Side-chain changes in a nanobody directed at a CopY family transcriptional regulator

The target was a CopY family transcriptional regulator, and the site was a largely helical surface in the C-terminal half of the modelled chain, where hydrophobic side chains lay among charged and polar ones. The binder was a nanobody (VHH) of 116 residues. All structures and binding outcomes described here were in silico predictions rather than measurements.

Target sequence: MPTSATEATPAQTPPRHGYMTDKDRYLDRLKRIEGQVRGVHRMVADEQYCIDILTQVSALTRALQAVALGLLDDHLKHCVLEAAHAGGDDADAKIKEATDAINRLVRS

Starting nanobody sequence: QVQLQESGGGLVQAGGSLRLSCVASGRTSGIYLTVWFRQAPGKERKFVAAITILSTFYAESVKGRFTISRDNAKNTVHLQMNSLKPEDTAVYYCHSWVLETNEHYWGKGTQVTVSS

Structure prediction before any mutation:
């Protein structure tokens, strides 16, 4: 994990860090989720207590939901706020256009 | 489904502060985006600040002076306005988008007047 977030490199990095950084966080979270799924698989195979398995399933579900919410927020950030900056008299329409697109993706 | 009510506006001297609130009633857990707009007399409505699930964004004219935040327990979005200027005078509106229903809601607005 790079901790050199200090002012070490002005003007050297293109402003694409947001999404690329988010990608790495998502991949790390998904790796952990893969491990959790394999853990639940082993618990079932070992015939562990149902309640213990359900507890791990609940934790897995929350972990996956956090990834889903993060992805949704990234879409909102890039689509909706660009639309909101489009212009004063069309900002409302641009926000609706972006949210309609996001809603279609979520419901597909 | 969702009703929005703004409050906290009023008359304040330049350099002063106000805190606006946008209280949502109904199914507020589905709100993914809330935006503050403002409209000065005779002018078009303009973006001020927005809050998404994880991020906040600001118009250049208010960066460093305004802070948007959310209190999910109270179903409220706040706009803390510091170092107010006469050009901040406007009616401020909140707007929320509910992903589950794809519905958009607007408050009725609250007047902010900044005198010199």

Numbering is sequential along each chain, without an antibody scheme, and residues belong to the nanobody unless marked as the target's. Each round changed the best design so far, called the parent.

In the starting model, CDR2 residues T52, I53, L54 and S55 hydrogen-bonded to target D73, while Y32 of CDR1 rested against target L69 and L72. CDR3 ran along the target from T99 to R107, and framework R45 formed a salt bridge with target D92.

Round 1 evaluated I53F in CDR2, which was predicted to bind about as strongly as the parent. The backbone of I53 had hydrogen-bonded to target D73, whereas phenylalanine only grazed target L69 and D73, and the neighbouring L54 lost its own backbone bond to that aspartate. A new contact between V35 and target I95 may have offset these losses. The change was not kept.

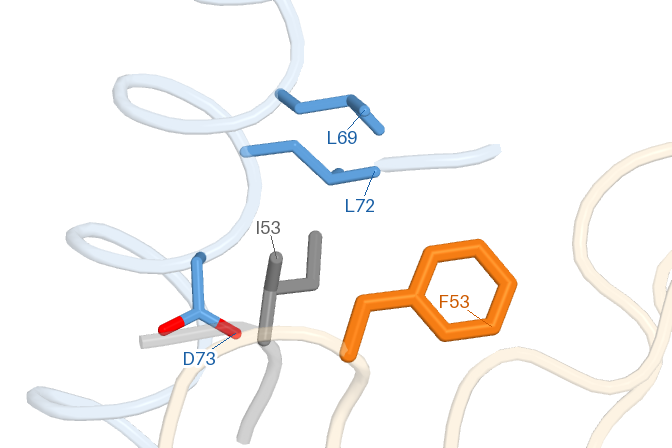
I53F near target L69, L72 and D73, with the old side chain gray, the new one orange and target residues blue, as in all close-ups. Each close-up shows one of several predicted models, with close polar atoms joined by dashes; only those that persist from model to model count as bonds in the text.

In round 2, the I53V+N102Q variant was, by the model's reckoning, a weaker binder than the parent. I53 had bonded to target D73, and N102 in CDR3 had hydrogen-bonded to target D100 while lying against target N103. The variant could not be placed reliably, so its contacts offered no explanation, and both changes were dropped.

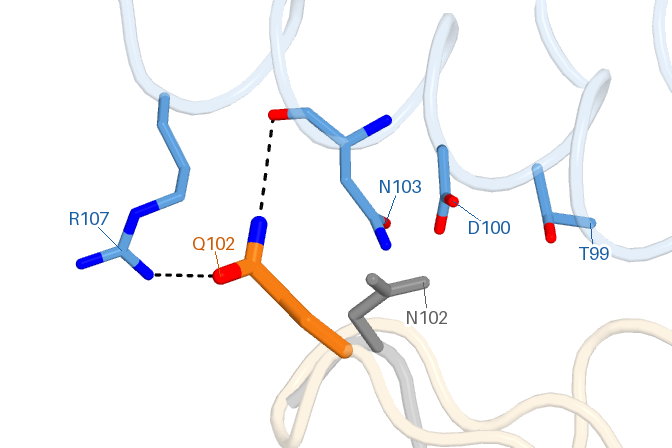
N102Q with target T99, D100, N103 and R107.

The Y32V+L54I+Y58P variant of round 3, set against the parent, was an equivalent binder in the prediction. Valine gave up the tyrosine's contacts with target L69 and L72, and I54 still touched target D73 but without the backbone hydrogen bond. Position 58 in CDR2 had no stable contact either way. V35 again gained contact with target I95, possibly in compensation, and the parent was retained.

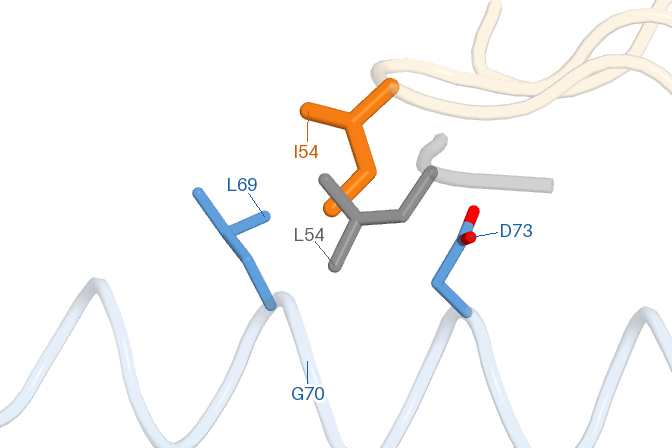
L54I with target L69, G70 and D73.

Round 4 tested Y32Q+L99K+T101Y, and this design was predicted to bind more weakly than the parent. In CDR3, L99 had leaned on target V106 and bonded through its backbone to target N103, while T101 had only brushed target R107. Putting polar side chains at positions 32 and 99, which both faced hydrophobic target residues, may have been costly, but there was no dependable model of the complex to confirm this. The variant was discarded.

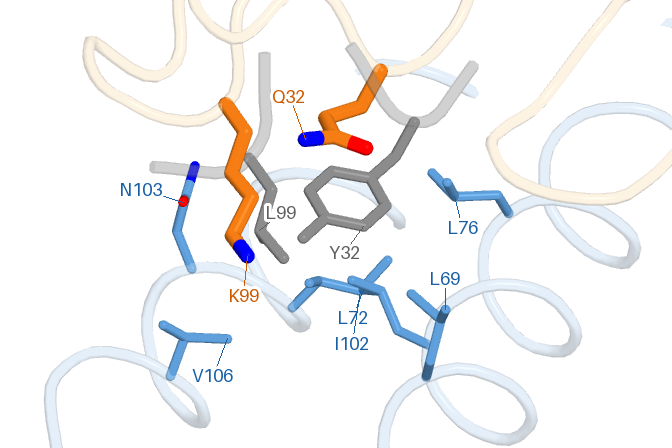
L99K and Y32Q with target L69, L72, L76, I102, N103 and V106.

In round 5, the model rated Y32H+I53L about as good a binder as the parent. H32 kept only a marginal contact with target L72, and L53 skimmed target L69 without the backbone bond to target D73. These particular starting contacts therefore seemed to contribute little. Neither change was carried forward.

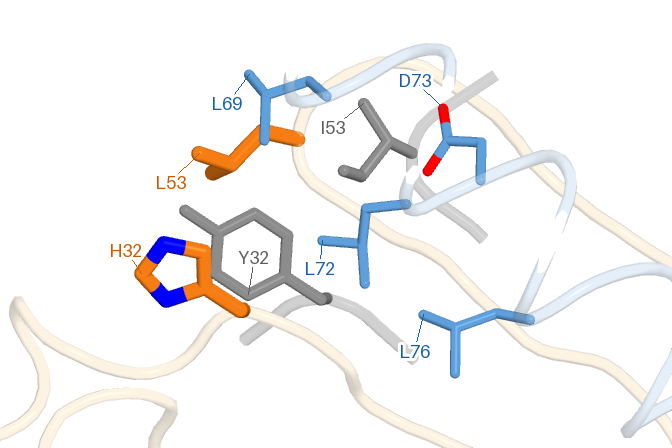
Y32H and I53L with target L69, L72, D73 and L76.

Compared with the parent, the I53H+L54N+W97N variant of round 6 was a weaker predicted binder. I53 and L54 had held target D73 through their backbones, and W97 in CDR3 had covered target L76, T99 and I102. The variant found no convincing binding position and was set aside. Asparagine cannot replace the broad nonpolar face of tryptophan, which was a plausible cause, although the CDR2 changes may have shared in the loss.

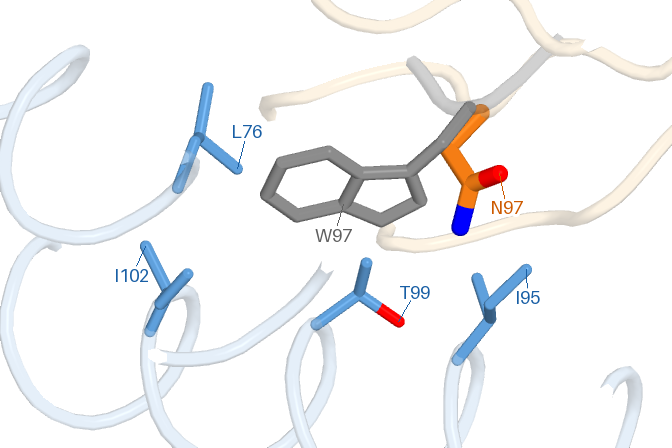
W97N, with the variant laid onto the earlier design's pose, beside target L76, I95, T99 and I102.

Round 7 evaluated V35F in CDR1, which was predicted to bind more strongly than the parent. Valine had scarcely reached target I95, whereas phenylalanine settled against target V80, A83 and I95. Elsewhere, I53 gained contact with target L76 and H95 with target I95, while Y32 lost target L69. The ring probably filled a hydrophobic space that valine was too short to occupy, shielding nonpolar surface from water. As the only change, V35F could be credited with the gain, and this variant became the parent.

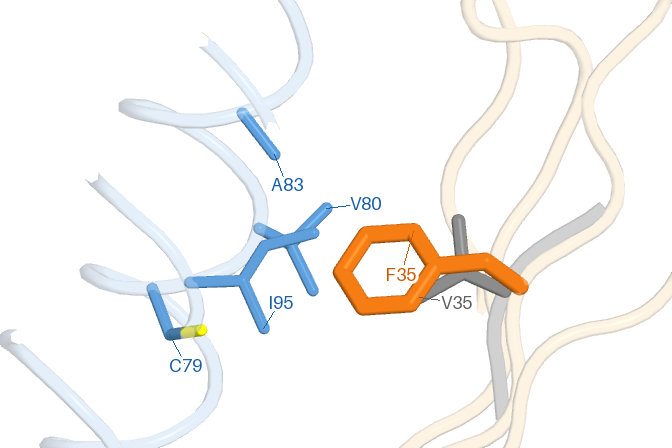
V35F with target C79, V80, A83 and I95.

In round 8, Y32V+W97Y+N102L was, by the model's estimate, a stronger binder than the parent. V32 sat against target L76, which Y32 had only grazed. Y97 gave up the tryptophan's contact with target L76 but kept target T99 and I102 and added a hydrogen bond to target N103. L102 traded the asparagine's bond to target D100 for a backbone bond to target N103, and it lay along target N103, V106 and R107. A ring bearing a hydroxyl and a leucine able to cover nonpolar carbons both seemed suited to this partly polar helix face, though their contributions were not separated. All three changes were carried forward.

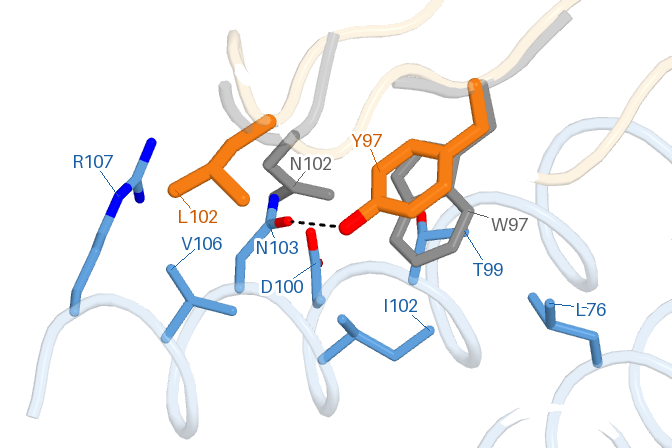
W97Y and N102L with target L76, T99, D100, I102, N103, V106 and R107.

The T28I+F57R variant of round 9, set against the parent, was a stronger predicted binder. Position 28 in CDR1 made no lasting contact before or after. In CDR2, F57 had touched target K77 and V80, whereas R57 lay against target V80 and L81, presumably using the aliphatic part of its side chain, and formed no salt bridge. T52 and S55 gained contact with target K77, and H104 lost target I95. The rearrangement around CDR2 was the more likely source of the gain, but neither change was tested alone. Both entered the parent.

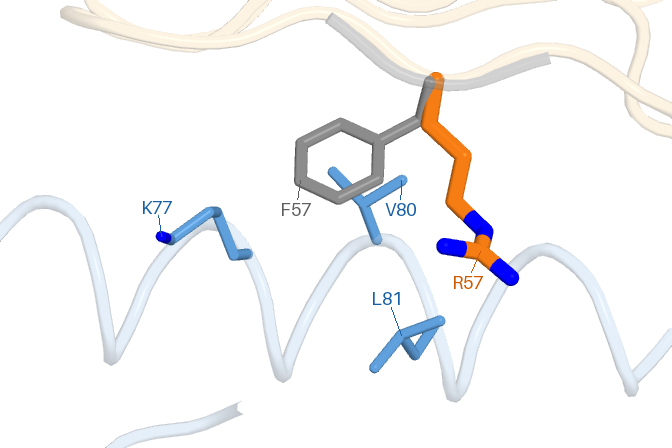
F57R with target K77, V80 and L81.

Round 10 tested T52G in CDR2, and this design was predicted to bind far more weakly than the parent. Threonine had hydrogen-bonded to target D73 while fitting against target L76 and K77, and without it the nanobody could not be positioned with confidence. Glycine removes both the hydroxyl and the methyl group and makes a loop more flexible, any of which could have mattered. T52 was retained.

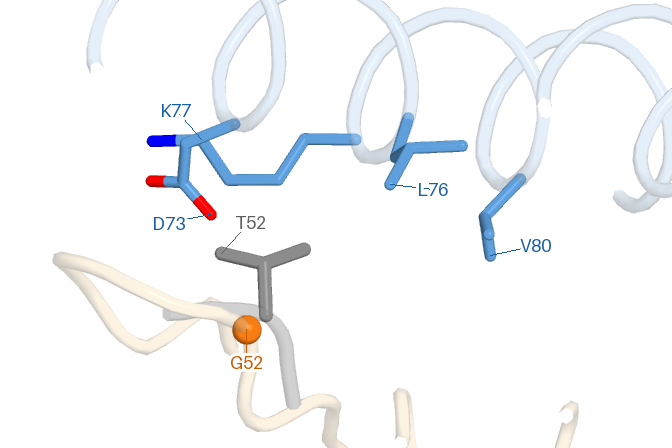
T52G with target D73, L76, K77 and V80.

In round 11, the model judged Y97G+L102Q a much weaker binder than the parent. Both CDR3 residues had hydrogen-bonded to target N103, and between them they had covered target T99, I102, V106 and R107. No reliable complex emerged, and the variant was dropped. As in round 6, the loss of the ring at position 97 was a likely cause but was not isolated.

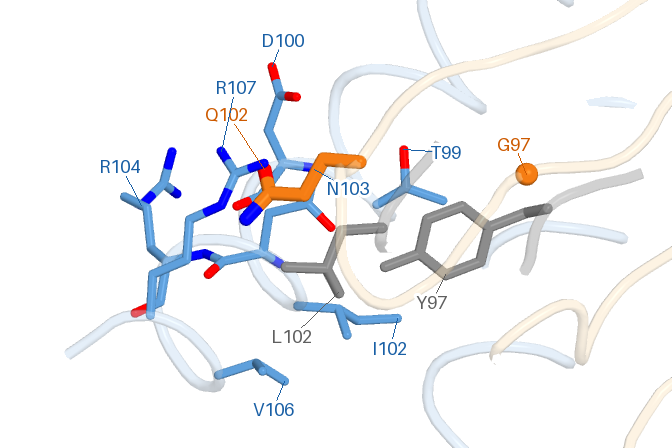
L102Q and Y97G, with the variant laid onto the earlier design's pose, beside target T99, I102, N103, V106 and R107.

Relative to the parent, the A50S variant of round 12 was a weaker binder in the prediction. Alanine and serine at this CDR2 position both contacted target V80, so the contacts alone did not explain the difference. The hydroxyl may have been drawn out of water against a valine side chain that offered it no hydrogen bond. Alanine was kept.

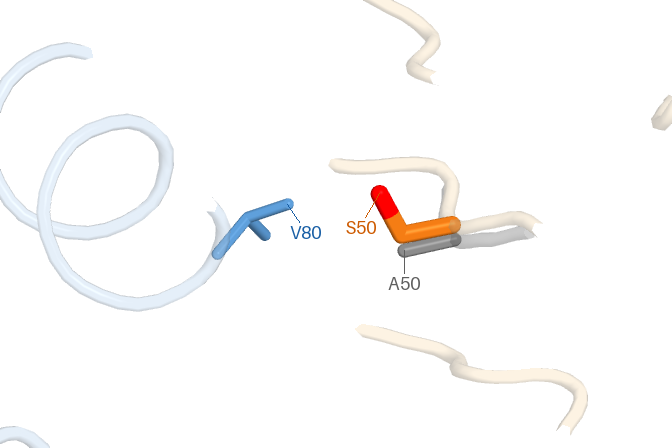
A50S with target V80.

Round 13 evaluated L54Y+R57I+Y97H, which was computed to bind far more weakly than the parent. Y54 kept its hold on target D73 and added target L69, and I57 touched target V80 and L81 as arginine had. H97 stayed against target T99 and I102 but lacked the hydrogen bond to target N103. S55 gained a bond to target D73, while F35, E44 and T52 lost contact with target A83, G88 and K77, respectively. The missing bond and these scattered losses may have contributed, but they accounted poorly for so large a fall. The parent was unchanged.

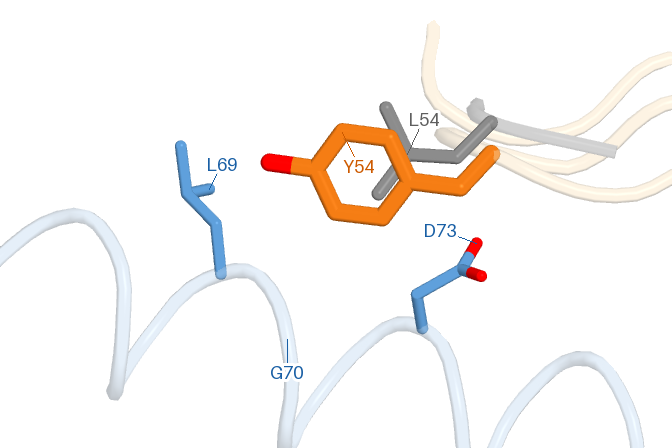
L54Y with target L69, G70 and D73.

In round 14, E103R was, by the model's reckoning, as good a binder as the parent. Neither glutamate nor arginine at this CDR3 position engaged the target consistently, which probably explained why even a reversal of charge was tolerated. The change was not adopted.

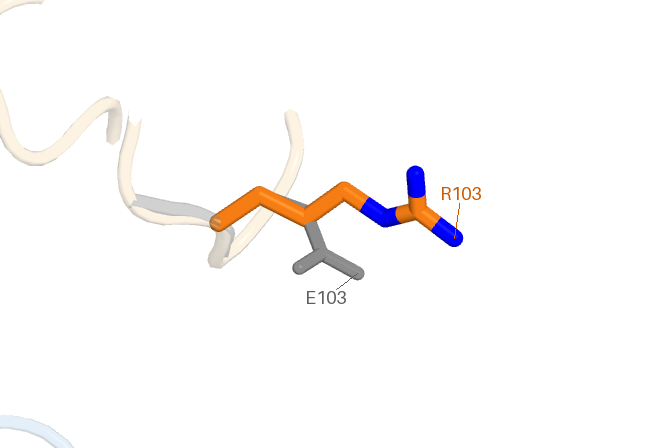
E103R, with no target residue close enough to be drawn.

The A50I+S55E variant of round 15, set against the parent, was a far weaker predicted binder. In CDR2, A50 had rested on target V80 and S55 on target K77, and the variant had no trustworthy placement. Isoleucine may have been too bulky for the space beside target V80, or glutamate may have been repelled by target D73 despite the nearby lysine. The two possibilities could not be distinguished, and both changes were discarded.

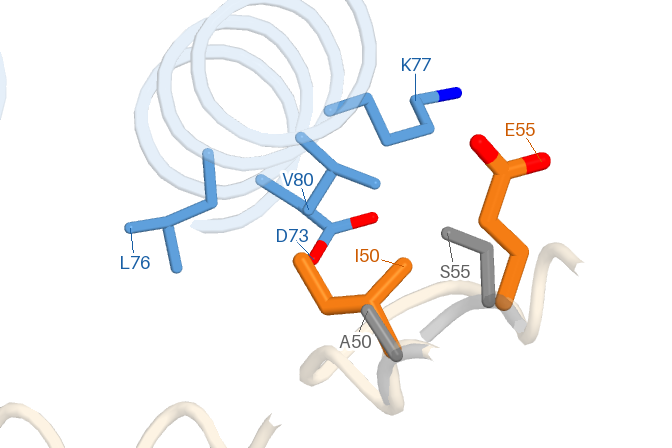
S55E and A50I, with the variant laid onto the earlier design's pose, beside target D73, L76, K77 and V80.

Round 16 tested G30S in CDR1, which was expected to bind about as strongly as the parent. Neither residue had a persistent contact with the target, and the loop apparently did not need the flexibility of glycine here. The parent was retained.

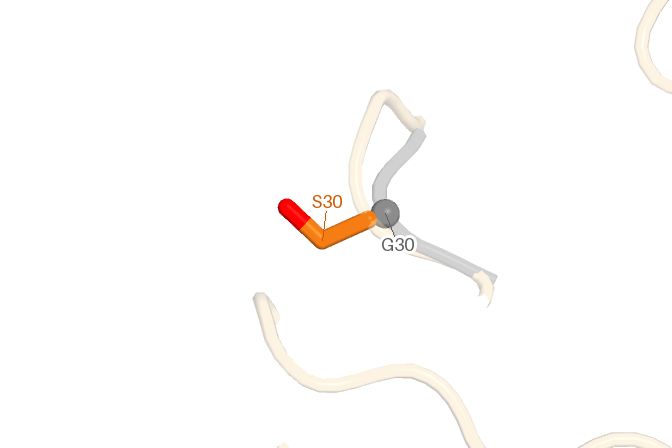
G30S, with no target residue near enough to be shown.

In round 17, the model rated L33A a much weaker binder than the parent. This CDR1 leucine had lain against target L76, and the alanine variant gave no well-defined complex. Shortening the side chain probably left a gap in the hydrophobic interface, although it might also have disturbed the nanobody's own loops. L33 was kept.

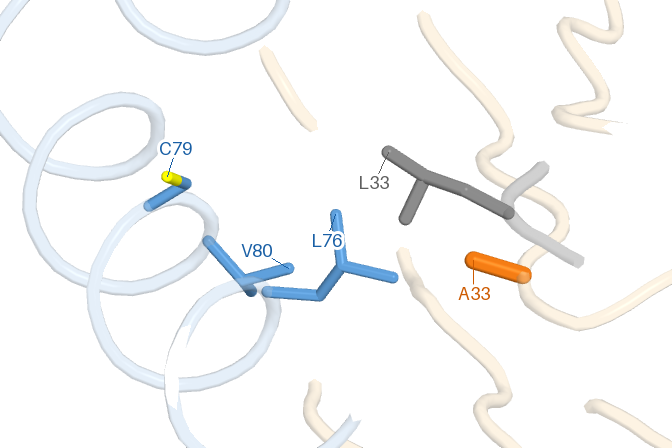
L33A with target L76, C79 and V80.

Compared with the parent, the G30S+V98T variant of round 18 was modelled as an equivalent binder. Neither position 30 in CDR1 nor position 98 in CDR3 held a stable target contact before or after, and the similar branched shapes of threonine and valine may have helped preserve CDR3. Neither change was carried forward.

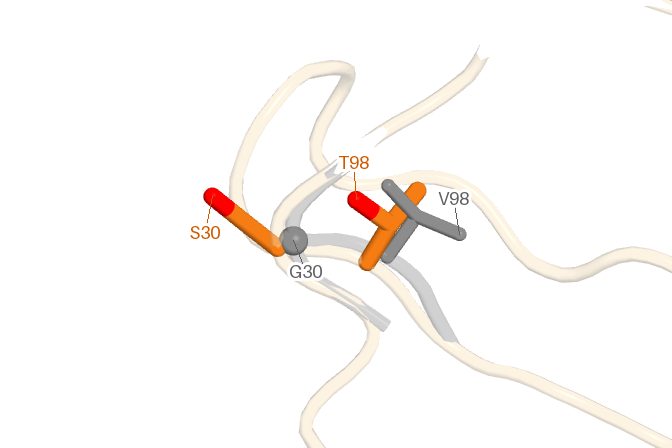
G30S and V98T, with no target residue close enough to be drawn.

The best design overall was that of round 9, carrying T28I+Y32V+V35F+F57R+W97Y+N102L. It was predicted to bind far more strongly than the starting nanobody, and its interface was modelled with moderate confidence.

Final nanobody sequence: QVQLQESGGGLVQAGGSLRLSCVASGRISGIVLTFWFRQAPGKERKFVAAITILSTRYAESVKGRFTISRDNAKNTVHLQMNSLKPEDTAVYYCHSYVLETLEHYWGKGTQVTVSS

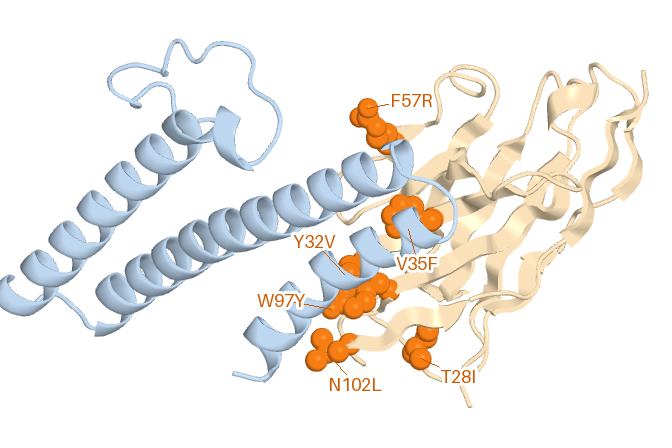
The whole final complex, with the target pale blue, the nanobody pale orange and the side chains that differ from the start as orange spheres.

Taken together, the predictions favored hydrophobic cover for target L76, V80, A83 and I95, with side chains matched to the available space. Single changes gave the clearest evidence, supporting a large aromatic ring at nanobody position 35, leucine over alanine at 33, and nonpolar alanine over serine at 50. They also supported threonine at 52, which joined contact with target L76 and K77 to a hydrogen bond with target D73. Combined changes suggested, less directly, tyrosine at 97 and leucine at 102 around target N103, valine at 32 against target L76, and arginine at 57 along target V80 and L81. The salt bridge from R45 to target D92 was present in the starting and final models but was never tested.

The predictions disfavored cutting back the side chains at 33 or 52 and adding a hydroxyl at 50. Combinations that put glycine, asparagine or histidine at 97, glutamine at 102, or a bulkier residue at 50 together with an acid at 55 also fared poorly. The changes tried at positions 30, 98 and 103, which lacked stable contact with the target, made little difference to predicted binding.